# Mutating a nanobody against RaiA

The target was RaiA, a ribosome-associated translation inhibitor from Bacteroidota. The nanobody's site lay mostly on its β-strands and extended onto a helix.

Target sequence: MEIKIHSVHFHADQKLIDFINDKLSRIEQIFDKIHEAEVFLKLDANSHEVRDKIAEIKLNLPGKILFCEERSKVFEESVDEAVSHMLRQVKKYKEKIQGE

Starting nanobody: EVQLVESGGGLVQPGGSLRLSCAASGFTFSNYLMSWVRQAPGKGLEWIGTITRAGTAYYNPSLKSLVTISRDNSKNTLYLQMNSLRAEDTATYYCAADKSSIASSDDFDYDYWGQGTTVTVSS

Structure prediction before any mutation:
């Protein structure tokens, strides 16, 4: 699985990058034929809310694209929520292609 | 009352361009993922693309070079720019809204749908 992590208009520290890679590895453990995982980390500059850390995840599966957007007070929580949704959907996809 | 109203459809020549609009009301537009989906006569639904609440657009790979999706949250409006139109782009074009944080290229279970606008590409 090719992994691309983007921080939009800020610098993500290595601890956050390592956290994201660890979470993405859990998805690959469920299904090892994922072509690409792409992560966008964004700050919502115009929000009046404390939940302004946005994580977007795109998975390129054989014949299917999944994408998720989560926001929270910290990037780690947004990533964790997005990965949780992705795990459920990748499991469903795998079951569907393996014989229903 | 929730409404999604597409406009900008019509007859266009092959190679032409067209911009579709989707006006939204009755919900907090900025909190929804917005999608464009089309249905050619006698065919199933085809996902064109989805734009996130934060403005990132994801596209059907077969259409990516031909289409651009944008949104203007201050006007509660979703846009679809289409270029280099071909006869196979003849379809009814729908906008759709979904408050779910996850979406896919093949799941059309959206919260709200527009009525559609028809685009005909013919010489």
């Amino acid at each position: 699985m090719e992994i691309k992590i983007h921080s939009v208009h800020f610098h993500a520290d290595q601890k956050l990058i390592d956290f994201i890679n660890d979470k993405l590895s859990r998805i690959e453990q469920i299904f090892d034929k994922i072509h690409e995982a792409e992560v966008f980390l964004k700050l919502d500059a115009n929000s009046h809310e404390v939940r302004d850390k946005i994580a977007e995840i795109k998975l390129n599966l054989p014949g299917k694209i999944l994408f998720c957007e989560e926001r929270s007070k910290v990037f780690e929580e947004s990533v964790d929520e997005a990965v949780s949704h992705m795990l459920r959907q990748v499991k469903k996809y795998k079951e569907k292609i393996q014989g229903e | 009352e929730v409404q999604l109203v597409e406009s900008g459809g019509g007859l266009v020549q092959p190679g032409g361009s067209l911009r579709l609009s989707c006006a939204a009301s009755g919900f907090t537009f900025s909190n929804y993922l917005m999608s464009w989906v089309r249905q050619a006569p006698g065919k199933g639904l085809e996902w064109i693309g989805t734009i996130t609440r934060a403005g990132t657009a994801y596209y059907n790979p077969s259409l990516k070079s031909l289409v651009t999706i944008s949104r203007d949250n201050s006007k509660n409006t979703l846009y679809l720019q289409m270029n280099s139109l071909r006869a196979e782009d003849t379809a009814t074009y729908y906008c759709a809204a979904d408050k779910s944080s996850i979406a896919s290229s093949d799941d059309f279970d959206y919260d709200y749908w527009g009525q559609g606008t028809t685009v005909t590409v013919s010489s």

Numbering runs sequentially along each chain, not by an antibody scheme. The nanobody's CDR3 loop paired with the target strand spanning K64 to E70 and reached helix residues H85, M86 and Q89. CDR2 faced target F67 and a charged patch including K42, E56 and E69.

All structures and changes in binding came from prediction, not measurement. Each mutant was compared with the parent sequence, the best design up to that point.

## Y58→D and A103→W

Nanobody Y58 hydrogen-bonded to target E56 and lay against K58 and F67, while A103 paired backbones with F67. The mutant came out behind in the prediction.

D58 gained a salt bridge to target K58 but lost E56 and F67, and W103 kept the backbone pairing. The new charge pair may have been a poor trade for tyrosine's ring and hydroxyl.

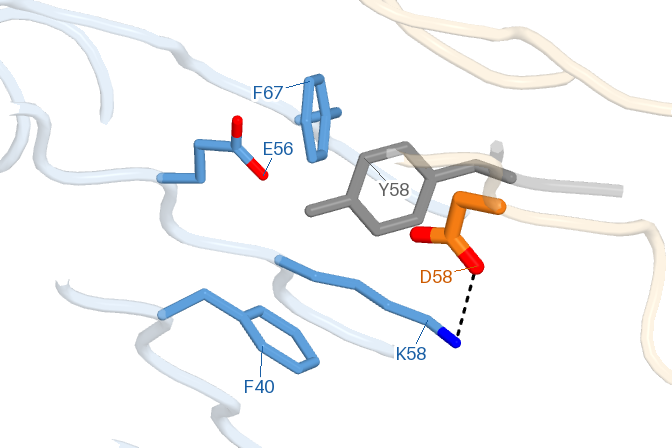
Y58→D with target E56, K58 and F67, showing the old side chain in gray, the new in orange and target residues in blue. These views use one predicted model apiece and draw its polar contacts as dashes; only those that persist from model to model count as bonds in the text.

## S101→M, I102→V and S104→G

In CDR3, S101 paired with the backbone of target E69 and hydrogen-bonded to E70 and H85. I102 touched target C68, H85, M86 and Q89, while S104 merely grazed the strand. The prediction put this mutant behind.

M101 lost the serine's hydrogen bonds, V102 exchanged target M86 for L66, and the G104 backbone bonded to target K64. Weaker strand pairing at 101 was a plausible cost.

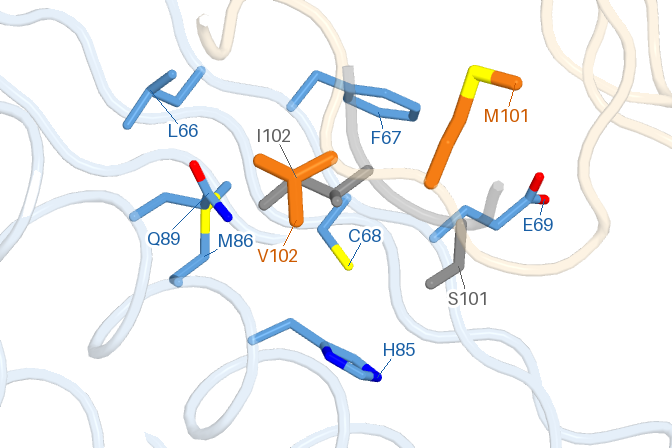
I102→V and S101→M near target C68, E69, H85 and Q89.

## S101→Y, I102→W and A103→M

Nanobody S101 and A103 held the target strand, and I102 reached the helix. With all three enlarged, the mutant fell behind in the prediction.

Backbone pairing survived, but Y101 touched target E70 and H85 without hydrogen bonds, and W102 lost H85 and M86. The added bulk apparently failed to replace those contacts.

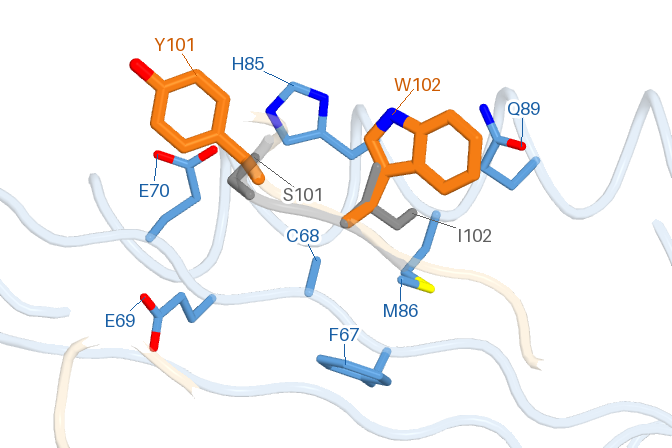
I102→W and S101→Y beside target C68, E70, H85 and Q89.

## T52→S and S101→N

Nanobody T52 hydrogen-bonded to target E56 and E69, and S101 to E69, E70 and H85. This pair came out ahead in the prediction and entered the parent sequence.

S52 kept the bond to target E56, and N101 kept those to E69 and E70. Nearby, the nanobody's A54 backbone bonded to target K42, and its T56 met F40. The smaller serine may have let CDR2 settle, although neither mutation was tested alone.

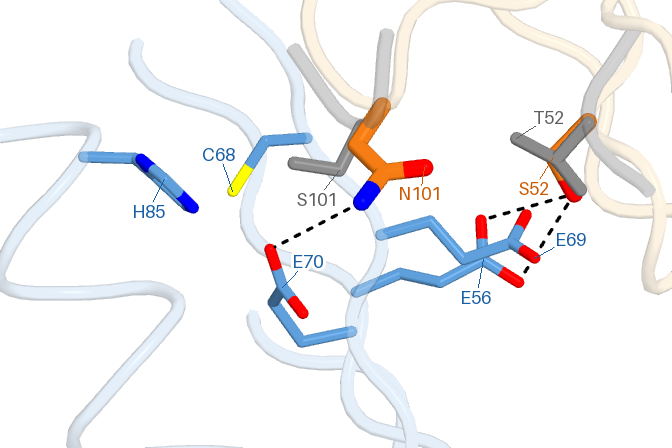
S101→N and T52→S with target E56, E69, E70 and H85.

## S52→T and R53→K

Nanobody S52 bonded to target E56, and R53 formed a salt bridge with E69. In the prediction, the mutant trailed the parent sequence.

K53 still touched target E69 but made no salt bridge, and T52 kept its E56 bond. The recently gained K42 and F40 contacts disappeared. Lysine's shorter reach or the restored methyl group could have been responsible.

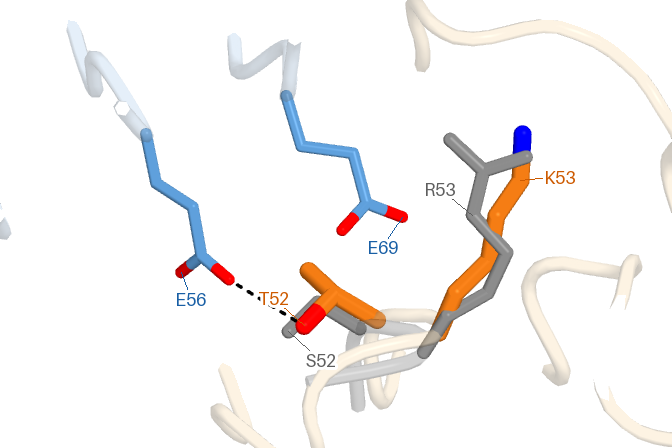
S52→T and R53→K facing target E56 and E69.

## L33→F and A54→S

L33 in CDR1 only brushed target E69, while A54 touched target I54 and bonded through its backbone to K42. The mutant came out about level in the prediction, so the parent sequence stayed.

F33 lay against target F67, C68 and E69, and S54 hydrogen-bonded to K42, E56 and E69. These richer contacts did not explain the unchanged result.

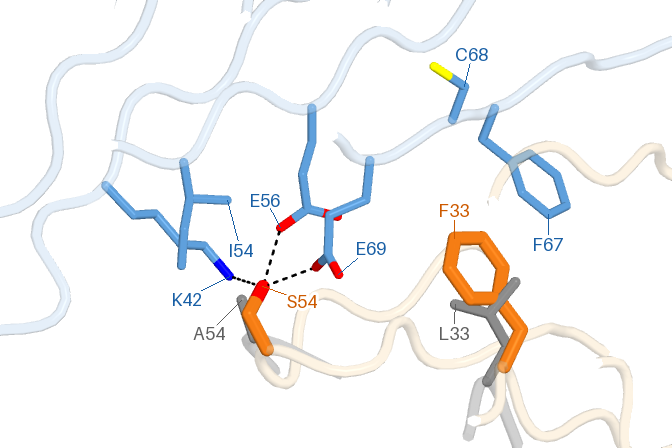
A54→S and L33→F among target K42, E56, F67 and E69.

## R53→N and A103→W

Nanobody R53 supplied the salt bridge to target E69, and A103 sat against F67. This mutant landed far behind in the prediction.

Short, neutral N53 scarcely reached target E69. W103 kept its backbone bond, but nanobody W47 and T50 lost target F67. Crowding around that ring may have compounded the lost charge pair.

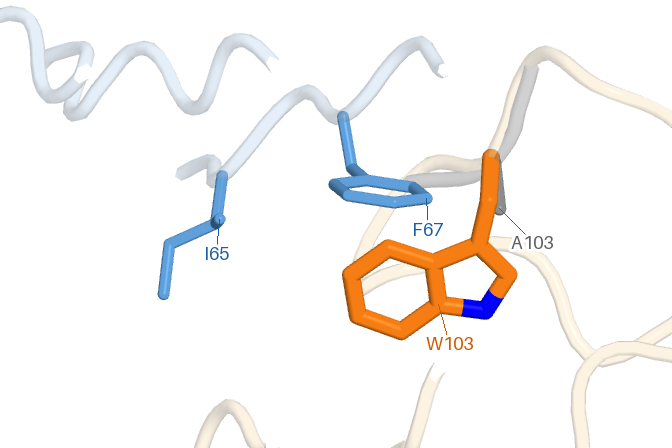
A103→W beside target I65 and F67.

## A54→S, K99→R and A103→G

Nanobody A54 contacted target K42 and I54, K99 had no steady partner, and A103 rested on F67. The prediction placed this mutant ahead, and all three mutations were carried forward.

S54 added side-chain hydrogen bonds to target K42 and E56, G103 kept only the backbone bond to F67, and R99 also lacked a steady partner. A hydroxyl plausibly suited the charged patch, but A54→S had brought no gain alongside L33→F, so the credit remained uncertain.

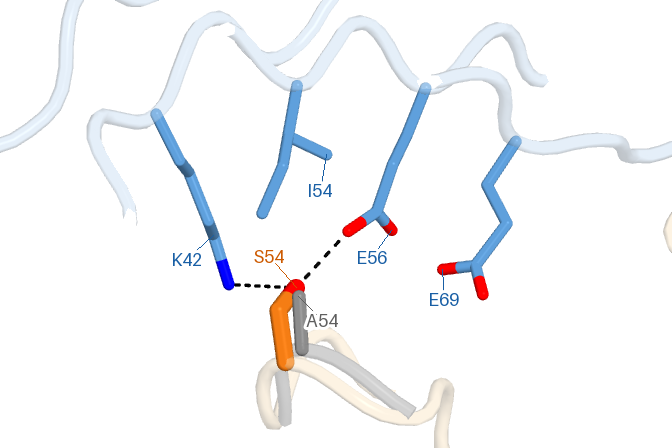
A54→S with target K42, I54, E56 and E69.

## R53→H, T56→K and D106→Y

Nanobody R53 and D106 formed salt bridges with target E69 and K64, respectively. T56 touched target F40 and hydrogen-bonded to K42 and E56. Replacing them left the mutant behind in the prediction.

Both salt bridges vanished, as did the hydrogen bonds to target E56 from nanobody positions 52, 56 and 58. Y106 leaned on target K64 and Y93, probably too little compensation.

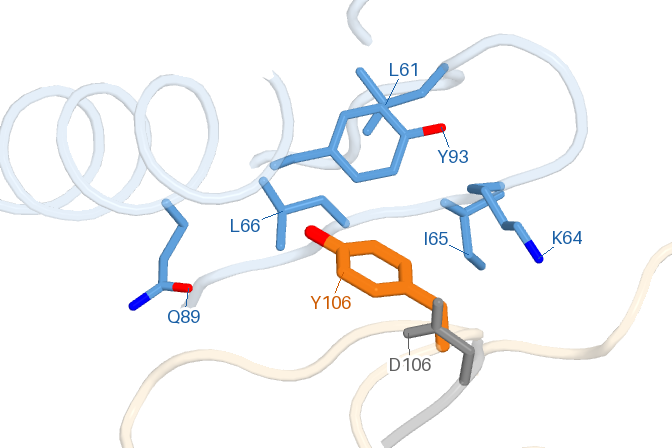
D106→Y near target K64 and Y93.

## Y58→I, S105→R and D106→F

Nanobody Y58 bonded to target E56, S105 held the I65 backbone through both its backbone and hydroxyl, and D106 paired with K64. The mutant came out far behind in the prediction.

All those polar links were lost. I58 still touched target K58 and F67, R105 only skimmed K64, and F106 met K64, Y93 and K96. Surface contact seemed a poor substitute for well-placed bonds.

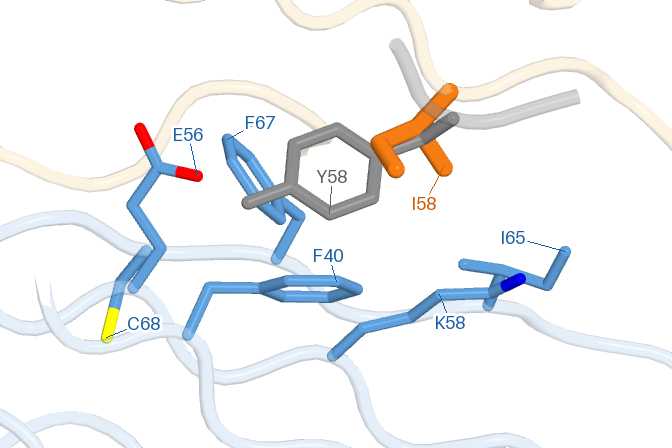
Y58→I against target E56, K58 and F67.

## T50→V and S105→T

Nanobody T50 touched target F67, and S105 gripped I65. The prediction put this mutant far behind the parent sequence.

Both new residues kept those contacts, and only the one between nanobody W47 and target I65 disappeared. The contacts did not account for so large a drop.

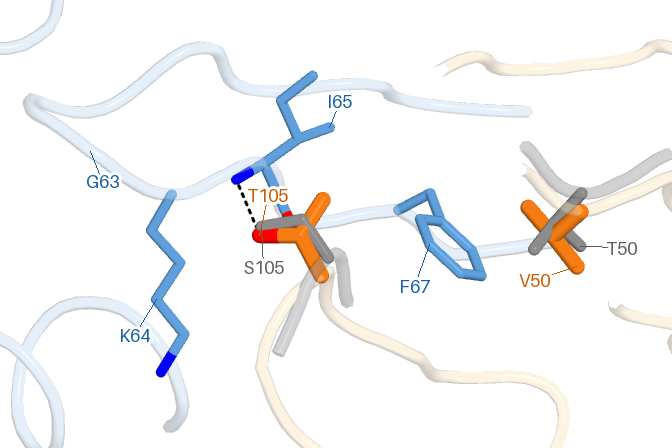
S105→T and T50→V with target I65 and F67.

## S54→W, Y58→Q and S105→W

Nanobody S54 hydrogen-bonded to target K42 and E56, Y58 to E56, and S105 to I65. This combination finished far behind in the prediction.

The complex could not be modelled reliably, leaving its contacts unknown. Tryptophan may have been too large for either serine's place.

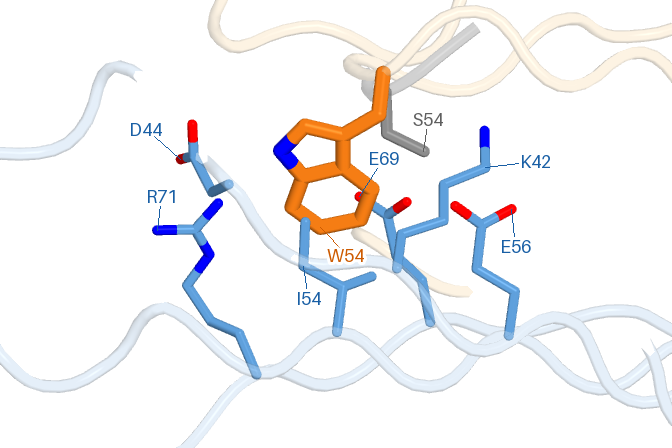
S54→W laid onto the parent sequence's pose, near target K42, I54, E56 and E69.

## S54→V and D106→E

Nanobody S54 bonded to target K42 and E56, while D106 paired with the charge of K64. Here the mutant came out behind in the prediction.

V54 touched target K42 without hydrogen bonding, and E106 touched K64 without a salt bridge. Nanobody Y58 also lost its E56 bond. Both the missing hydroxyl and the longer acid may have hurt.

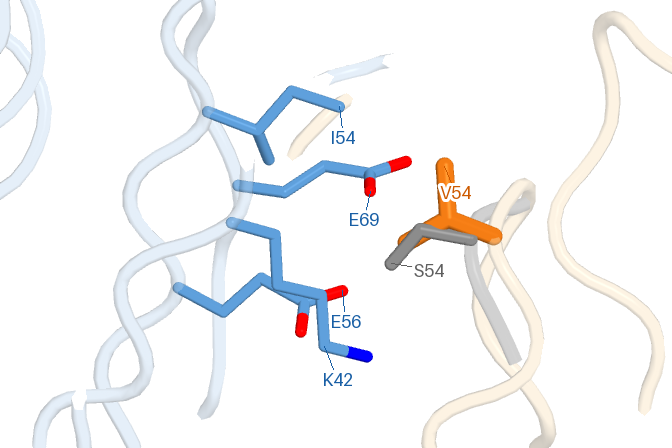
S54→V amid target K42, I54, E56 and E69.

## R53→H, S104→I and S105→W

Nanobody R53 paired with target E69, S104 lay loosely along the strand, and S105 bonded to I65. In the prediction, the mutant fell far behind.

No trustworthy pose emerged. Bulky side chains may have disrupted CDR3's strand pairing, and histidine had already failed to keep the E69 salt bridge in an earlier mutant.

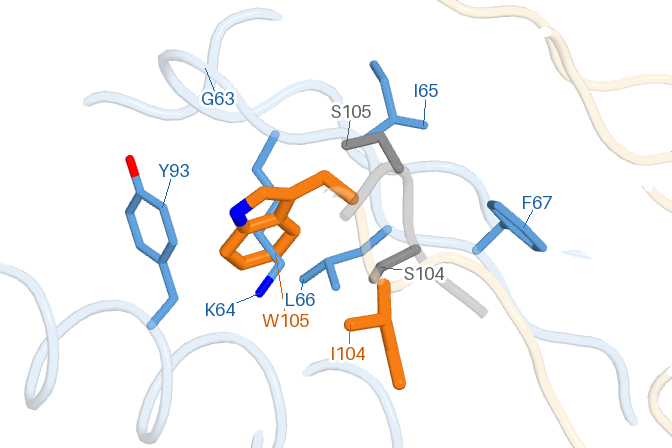
S105→W and S104→I laid onto the parent sequence's pose, along target K64, I65, L66 and F67.

## L33→F and T56→M

Nanobody L33 made glancing contact with target F67 and E69, while T56 touched F40 and hydrogen-bonded to K42 and E56. The mutant came out ahead in the prediction and became the parent sequence.

F33 rested against target F67 and E69, and M56 lay across F40, K42 and E56. Nanobody S54 and N101 gained hydrogen bonds to target E69. Fuller packing may have outweighed threonine's lost bonds. The earlier level result with L33→F hinted at a role for methionine, but the backgrounds differed.

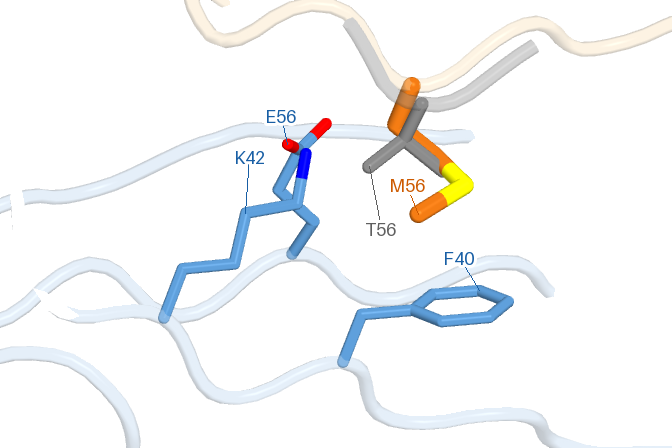
T56→M across target F40, K42 and E56.

## Y58→V and I102→E

Nanobody Y58 contacted target E56, K58 and F67, and I102 nestled against C68, H85 and Q89. The prediction left this mutant far behind.

E102 hydrogen-bonded to target H85 and Q89, but V58 lost the E56 bond, and nanobody S54 lost bonds in the charged patch. Partly burying an acid probably added to the cost.

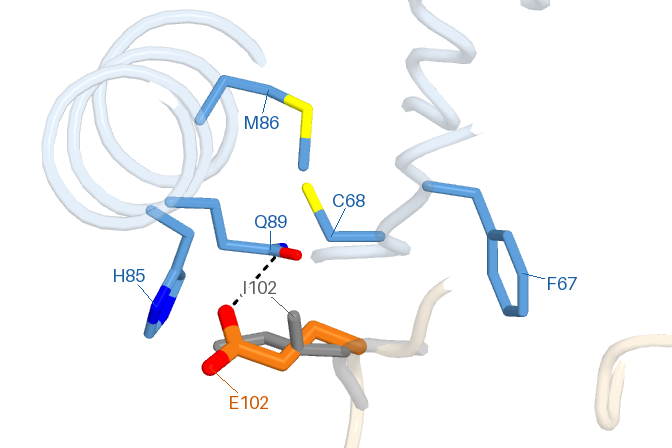
I102→E beside target C68, H85 and Q89.

## The final design and what RaiA wants

The best design was the L33→F, T56→M mutant, which also carried T52→S, A54→S, K99→R, S101→N and A103→G. It came out far ahead of the start in the prediction, with a confidently modelled interface.

Final nanobody: EVQLVESGGGLVQPGGSLRLSCAASGFTFSNYFMSWVRQAPGKGLEWIGTISRSGMAYYNPSLKSLVTISRDNSKNTLYLQMNSLRAEDTATYYCAADRSNIGSSDDFDYDYWGQGTTVTVSS

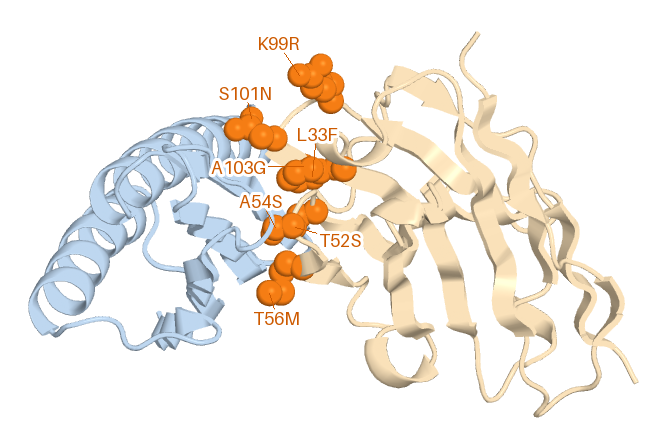
The final complex, with the target pale blue, the nanobody pale orange and side chains that differ from the start as orange spheres.

Because mutations always came in groups, preferences at single positions remained inferences. The predictions favored a CDR3 that paired backbones with target E69, F67 and I65, using a compact polar N101, a tiny G103 and a small, hydroxyl-bearing S105. Hydrophobic I102 met the helix, while R53 and D106 formed salt bridges to target E69 and K64.

In CDR2, they favored serines at 52 and 54 for the charged patch, a flexible M56 over target F40, and Y58 to reach both target E56 and F67. Nanobody F33, W47 and T50 completed the packing around F67.

The predictions argued against replacing Y58, adding bulk at 54, 103 or 105, or putting an acid at 102. Even substitutions that preserved charge at 53 and 106 lost their salt bridges, suggesting that side-chain shape and reach mattered as well as charge.